The target is a surface antigen domain-containing protein from Roseobacteraceae.

Target sequence: MRAKILLSAALLALPLMGSGEAQARSLGKILYDSGLSQSDLSAMEKAGSQLVEPLGQTGDARRWSNPASRSKGAVTLGRIDGNCAELVHRVSTVKRPEPATFRTWRCRTADGGWRVSPGPE

Starting nanobody binder, numbered sequentially along the chain: QVQLQESGGGLVQAGDSLRLSCAASGRGFGLYAMGWFRQAPGKEREFVAGINFIGNSTHYADFVKGRFTISRDNVKNTVYLQMNSLKPEDTAVYYCAARSTLLLIKNPSEVDYWGQGTQVTVSS

All structures and changes in binding described here are computed predictions, not measurements.

Consider F53E, S57R and R99H together in the starting binder, our first template. Do they raise, lower or preserve binding?

Prediction: They lower it greatly, and the template stays. In the template, F53 in CDR2 rests on the target's helical L27 and L31, S57 grazes target Q38, and R99 in CDR3 lies against target R115 despite their like charges. The variant cannot be placed reliably. Putting a carboxylate against two leucines is a plausible cause, though the three substitutions cannot be separated.

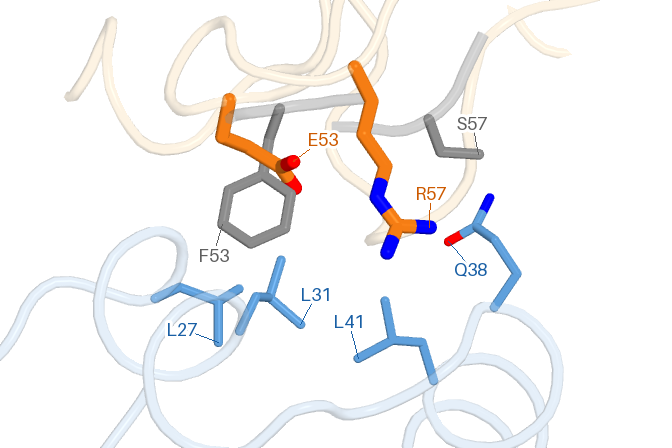
F53E and S57R near target L27, L31, Q38 and L41, with old side chains gray, new ones orange and target residues blue. Only one of the repeated predictions is pictured each time, with dashes for its possible hydrogen bonds; the discussion ignores those that don't recur across predictions.

Which word fits the binding of the L31S, S100N, D112E variant: stronger or weaker?

Prediction: Weaker, so the template is unchanged. Binder L31 in CDR1 normally packs against target A24, V116, S117 and P118. In CDR3, S100 skims target R115 and V116, and D112 forms a salt bridge with R115. No dependable pose emerges for the variant. Serine offers less nonpolar surface and glutamate has a longer reach than aspartate, and either could matter.

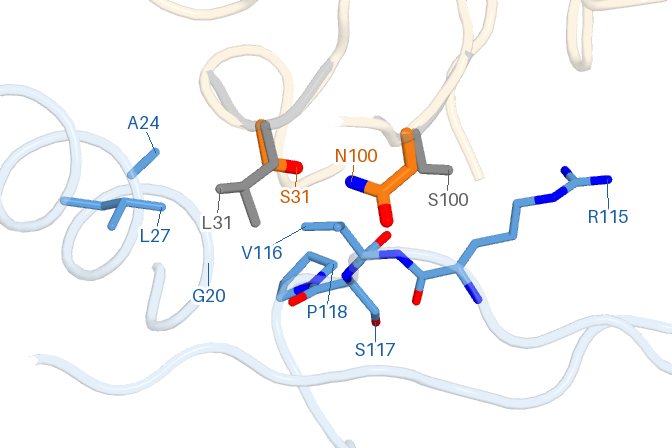
L31S and S100N laid onto the template's pose, near target A24 and R115 to P118.

In what direction, if any, do R27L, G28H and I54V move binding?

Prediction: In neither; it stays about level, and the template is retained. Binder R27 in CDR1 packs on target P118, hydrogen-bonds to the G119 backbone and forms a salt bridge with E121, whereas leucine makes no lasting contact. Histidine at binder position 28 settles against target G20 and P118, and V54 touches target G28 as isoleucine does. Either the new packing offsets the losses, or R27 contributes less than its contacts suggest.

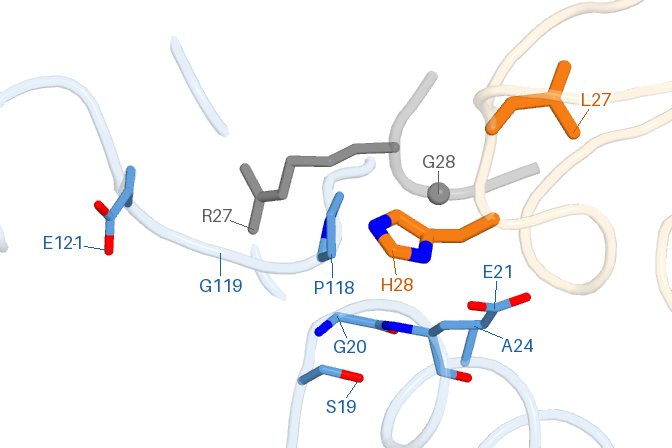
R27L and G28H near target G20, P118, G119 and E121.

Does the G26K variant bind the target more tightly than the template?

Prediction: No, binding is weaker, and lysine is not kept. Binder G26 in CDR1 has no stable contact. Lysine reaches target E21 but forms no salt bridge, while binder F53 loses target L27 and binder L103 loses target E45. The added contact may come at the price of a poorer fit elsewhere.

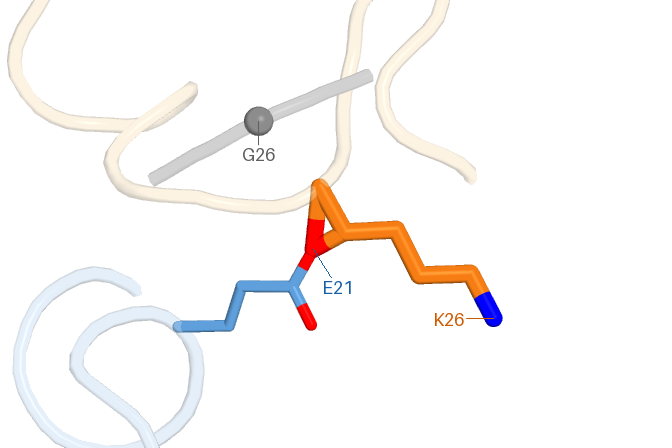
G26K beside target E21, with the old binder laid onto the new pose.

Would you expect the L103F variant to keep, gain or lose binding?

Prediction: It is likely to lose binding, so leucine stays. Binder L103 in CDR3 lies on a target helix, against L41, S42 and E45. With phenylalanine, the binder's placement becomes uncertain. Both side chains are hydrophobic, which suggests that size and shape matter here too.

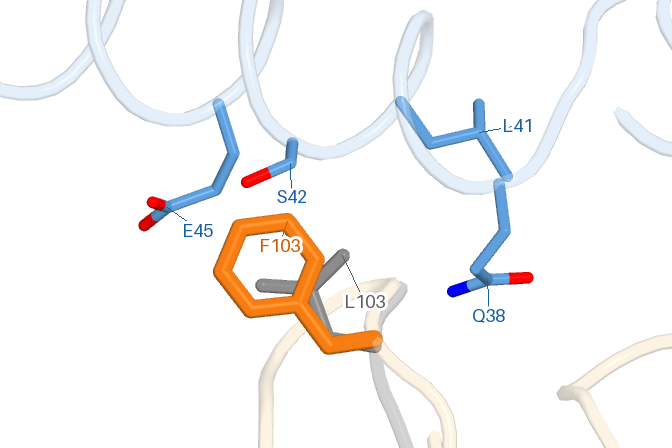
L103F beside target Q38, L41, S42 and E45.

Can you tell whether I54P compromises binding?

Prediction: It doesn't; it strengthens it, and this variant becomes the template. Isoleucine at this CDR2 position touches target G28, while proline touches both G28 and Y32. Binder F53 now reaches target G28 too, and hydrogen bonds appear from binder R27 to the target's P120 backbone and from the binder's L104 backbone to target Q38. Binder L102 loses target V116. Proline restricts the backbone and may hold CDR2 in a shape that suits the helix.

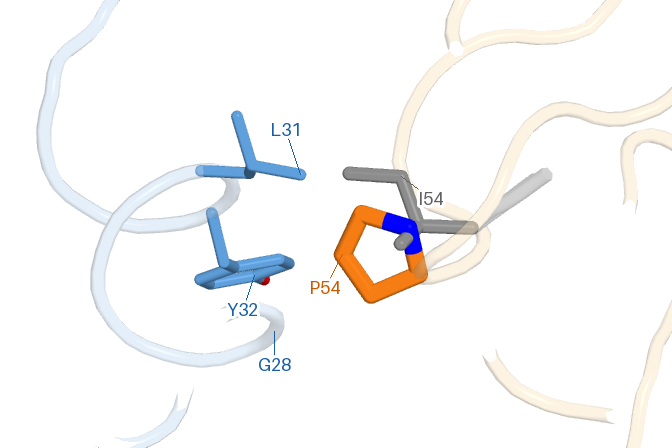
I54P against target G28, L31 and Y32.

Consider G28S, R99Q and L102R. Do they raise, lower or preserve binding?

Prediction: They lower it sharply, and none is adopted. In the template, binder G28 brushes target P118, R99 sits near target R115, and L102 in CDR3 packs on target L41 while its backbone hydrogen-bonds to E45. The variant has no reliable pose. A charged arginine in a nonpolar spot could outweigh any relief from removing the repulsion at position 99, but neither effect is isolated.

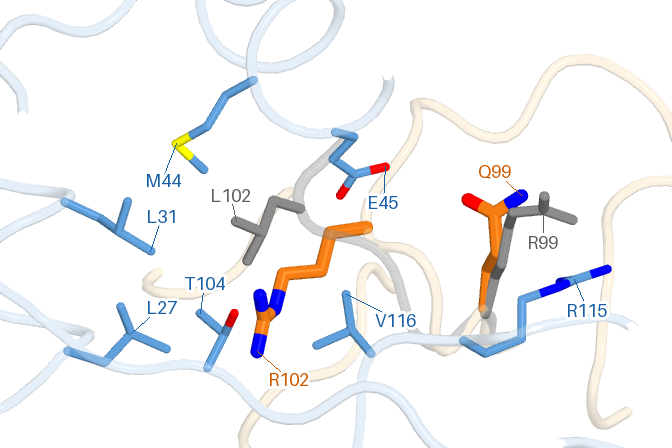
L102R and R99Q laid onto the template's pose, near target L27, L31, M44, E45, R115 and V116.

Is the binding of the L103S variant stronger or weaker?

Prediction: Much weaker, and the template stands. Serine trades leucine's packing on target L41, S42 and E45 for hydrogen bonds to S42 and E45, and neighboring binder L102 shifts from target L41 to E45. Hydrogen bonds that water could also supply apparently do not repay the lost nonpolar contact. Taken with L103F, this points to a medium-sized aliphatic side chain.

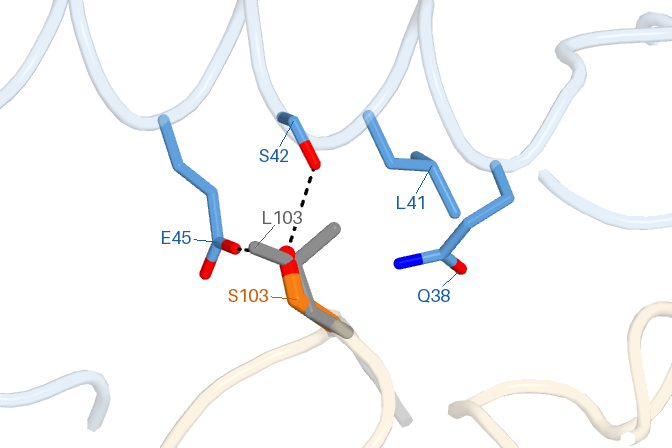
L103S beside target Q38, L41, S42 and E45.

Which way, if at all, do G28D, P54R and L104M move binding?

Prediction: Steeply downward, so the template is kept. The variant replaces binder G28 beside target P118, the proline resting on target G28 and Y32, and the CDR3 leucine lying against target Q38. Its position on the target is unresolved. Losing the favorable proline may contribute, but these contacts cannot apportion the damage.

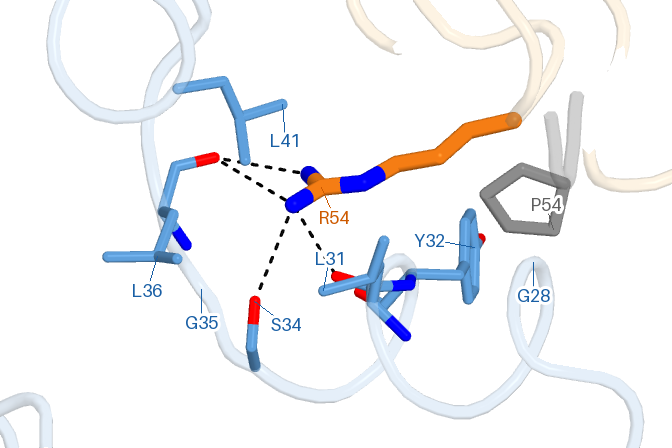
P54R near target G28, L31, Y32 and L36.

Does the L31Q variant hold the target more tightly than the template?

Prediction: No, it holds it less tightly and is set aside. Binder L31 packs on the target's loop residues S117 and P118, whereas glutamine lies against target L27 and V116. A polar amide seems a poor match for these largely nonpolar surroundings, in line with the earlier variant containing L31S.

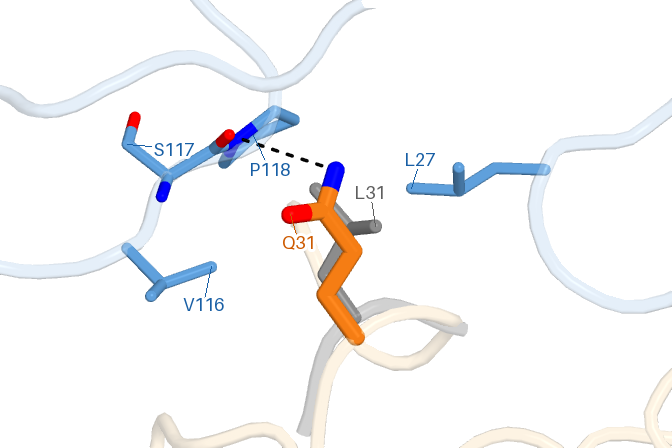
L31Q among target L27, V116, S117 and P118.

Is the F53W variant expected to keep, gain or lose binding?

Prediction: It is likely to lose binding, so phenylalanine remains. Tryptophan preserves the contacts with target L27, G28 and L31 and adds A24, and binder S100 picks up target R115. However, binder P54 loses target Y32, and binder R27 loses P118 and its bond to G119. The larger ring may nudge the neighboring loops out of place.

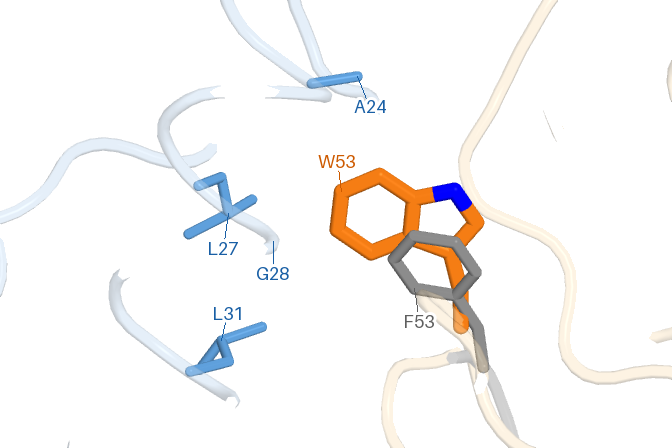
F53W against target A24, L27, G28 and L31.

Do G28S, L102F and L104I compromise binding?

Prediction: No, binding is intact but no better, and the template stays. Binder S28 packs on target P118, and I104 keeps leucine's contacts with target Q38. F102 retains target L41 and the backbone bond to E45, and spreads onto target L27, L31, M44, T104 and V116. There is evidently room for a ring, though the contacts do not explain the lack of a gain. Since G28S is tolerated here, it is a less likely culprit in the variant with R99Q and L102R.

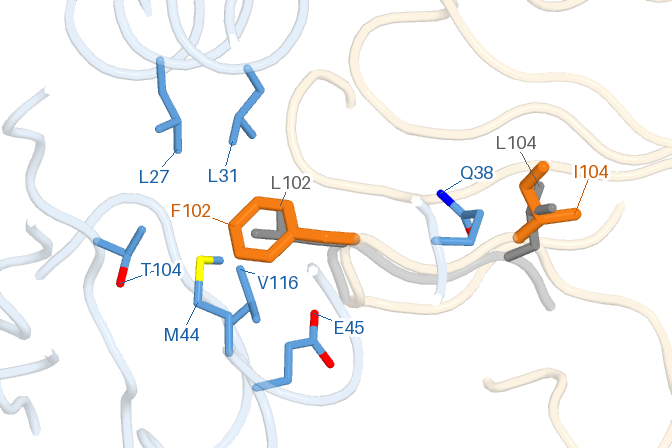
L102F and L104I near target L27, L31, Q38, M44, E45, T104 and V116.

Consider G28T, R99Q and L103N. Is binding raised, lowered or preserved?

Prediction: It is greatly lowered, and the template is unchanged. Binder T28 and Q99 make no persistent contacts. N103 touches target Q38 and hydrogen-bonds to S42 but gives up leucine's packing along the helix. Binder R27 also loses its contacts with target P118, G119 and P120. The resemblance to L103S makes position 103 a suspect, although the other substitutions may share the blame.

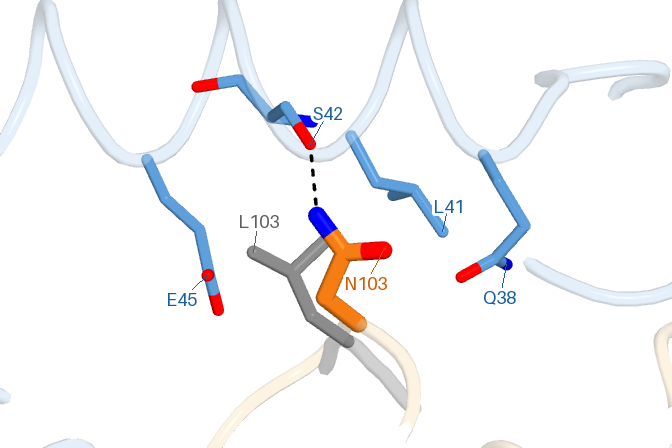
L103N beside target Q38, L41, S42 and E45.

Which describes the N56Y variant's binding: stronger or weaker?

Prediction: Stronger, and this variant is the new template. Asparagine at this CDR2 position touches only target Y32. Tyrosine covers target L31, Y32, G35 and L36 and hydrogen-bonds to the L36 backbone, while binder R27 regains its salt bridge with target E121. Tyrosine probably suits this spot because its ring buries nonpolar surface and its hydroxyl can reach a polar partner.

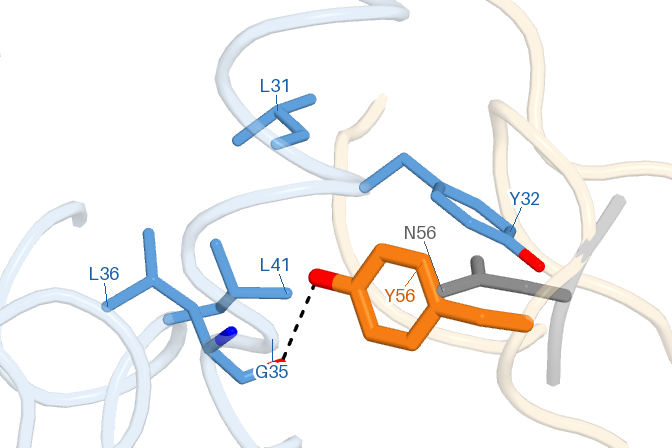
N56Y against target L31, Y32, G35 and L36.

In what direction, if any, does S100R move binding?

Prediction: It stays about where it is, and the template keeps serine. Binder S100 hydrogen-bonds to the backbone of V116 in a target strand, whereas R100 bonds through its own backbone to target R115. Binder R27 loses its bond to target G119. This looks like a roughly even exchange, with no evident penalty for the added positive charge.

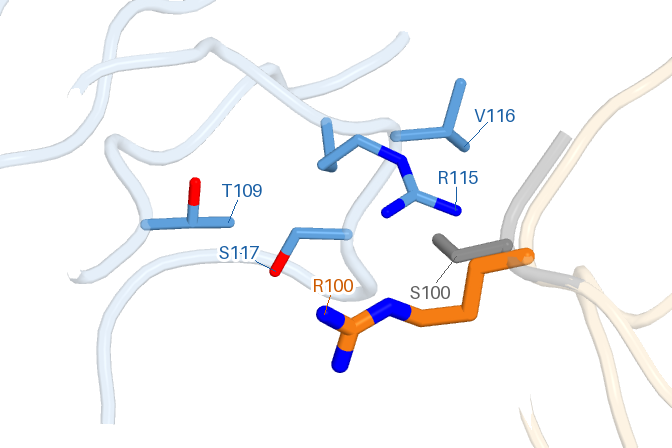
S100R near target R115, V116 and S117.

Does the F53L variant bind more tightly than the template?

Prediction: No, binding is essentially unchanged, and the template remains. Leucine covers target L27, G28 and L31 as phenylalanine does, and adds A24. Binder P54 slides from target G28, L31 and Y32 to A24, binder L31 also gains A24, and Y56 gains target L41. The patch appears to need a hydrophobic partner of moderate size, aromatic or not.

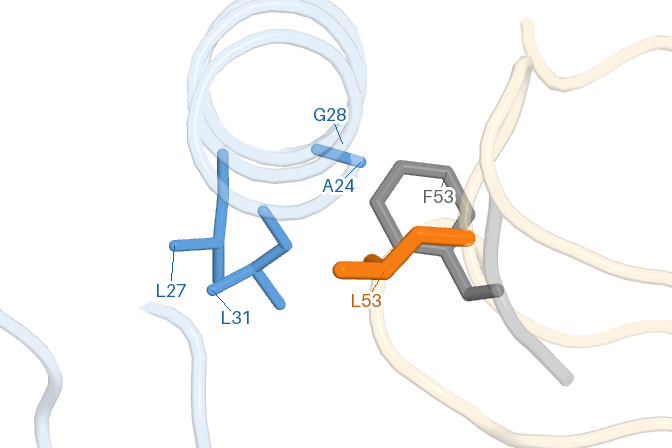
F53L against target A24, L27, G28 and L31.

Would you expect a variant with N52Y, F53L and S100R to keep, gain or lose binding?

Prediction: It is likely to gain binding, and all three substitutions are carried forward. In CDR2, Y52 packs against target Q38, which asparagine only grazes, and L53 rests on target L27. R100 lies along target R115 and V116. Binder G55 gains a backbone-to-backbone hydrogen bond with target G28, and binder L102 reaches target L31, although P54 loses target G28 and Y56 loses target L31 and Y32. F53L and S100R are each neutral alone, which points to N52Y or to cooperation among the three; N52Y is never tested by itself.

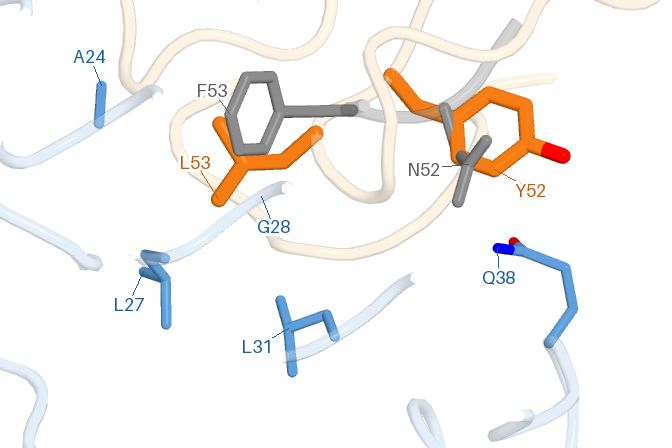
F53L and N52Y near target A24, L27, G28, L31 and Q38.

This variant is the best overall. It carries N52Y, F53L, I54P, N56Y and S100R, has a confidently modelled interface, and is predicted to bind far better than the starting nanobody.

Final sequence: QVQLQESGGGLVQAGDSLRLSCAASGRGFGLYAMGWFRQAPGKEREFVAGIYLPGYSTHYADFVKGRFTISRDNVKNTVYLQMNSLKPEDTAVYYCAARRTLLLIKNPSEVDYWGQGTQVTVSS

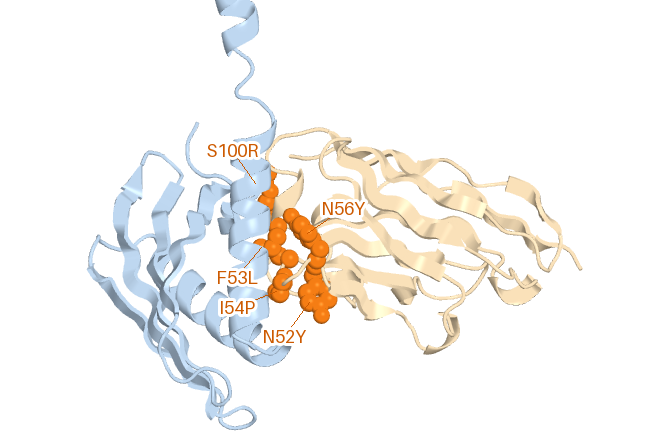
The final complex, with the target pale blue, the binder pale orange and side chains that differ from the start as orange spheres.

For this target, the predictions favor nonpolar packing on the helices, supported by hydrogen bonds and salt bridges. In CDR3, they favor leucine at 103 against target L41, S42 and E45, and leucine or phenylalanine at 102. Binder T101 and the L102 backbone bond to target E45, the L104 backbone bonds to Q38, and D112 pairs with R115. In CDR1, they favor leucine at 31 against target A24 and V116 to P118. Binder R27 pairs with target E121 but may be replaceable.

In CDR2, the predictions favor leucine or phenylalanine at 53 over target L27, proline at 54, and tyrosine at 56, although that tyrosine's contacts fade in the final model. Tyrosine at 52, against target Q38, is supported only in combination.

They disfavor polar side chains at binder positions 31 and 103, added bulk at 53 and 103, and lysine at 26. Charges at 53, 54 and 102 are also suspect, though they appear only alongside other substitutions. Extra contacts alone do not ensure better predicted binding, so each should be weighed against what the rest of the interface gives up.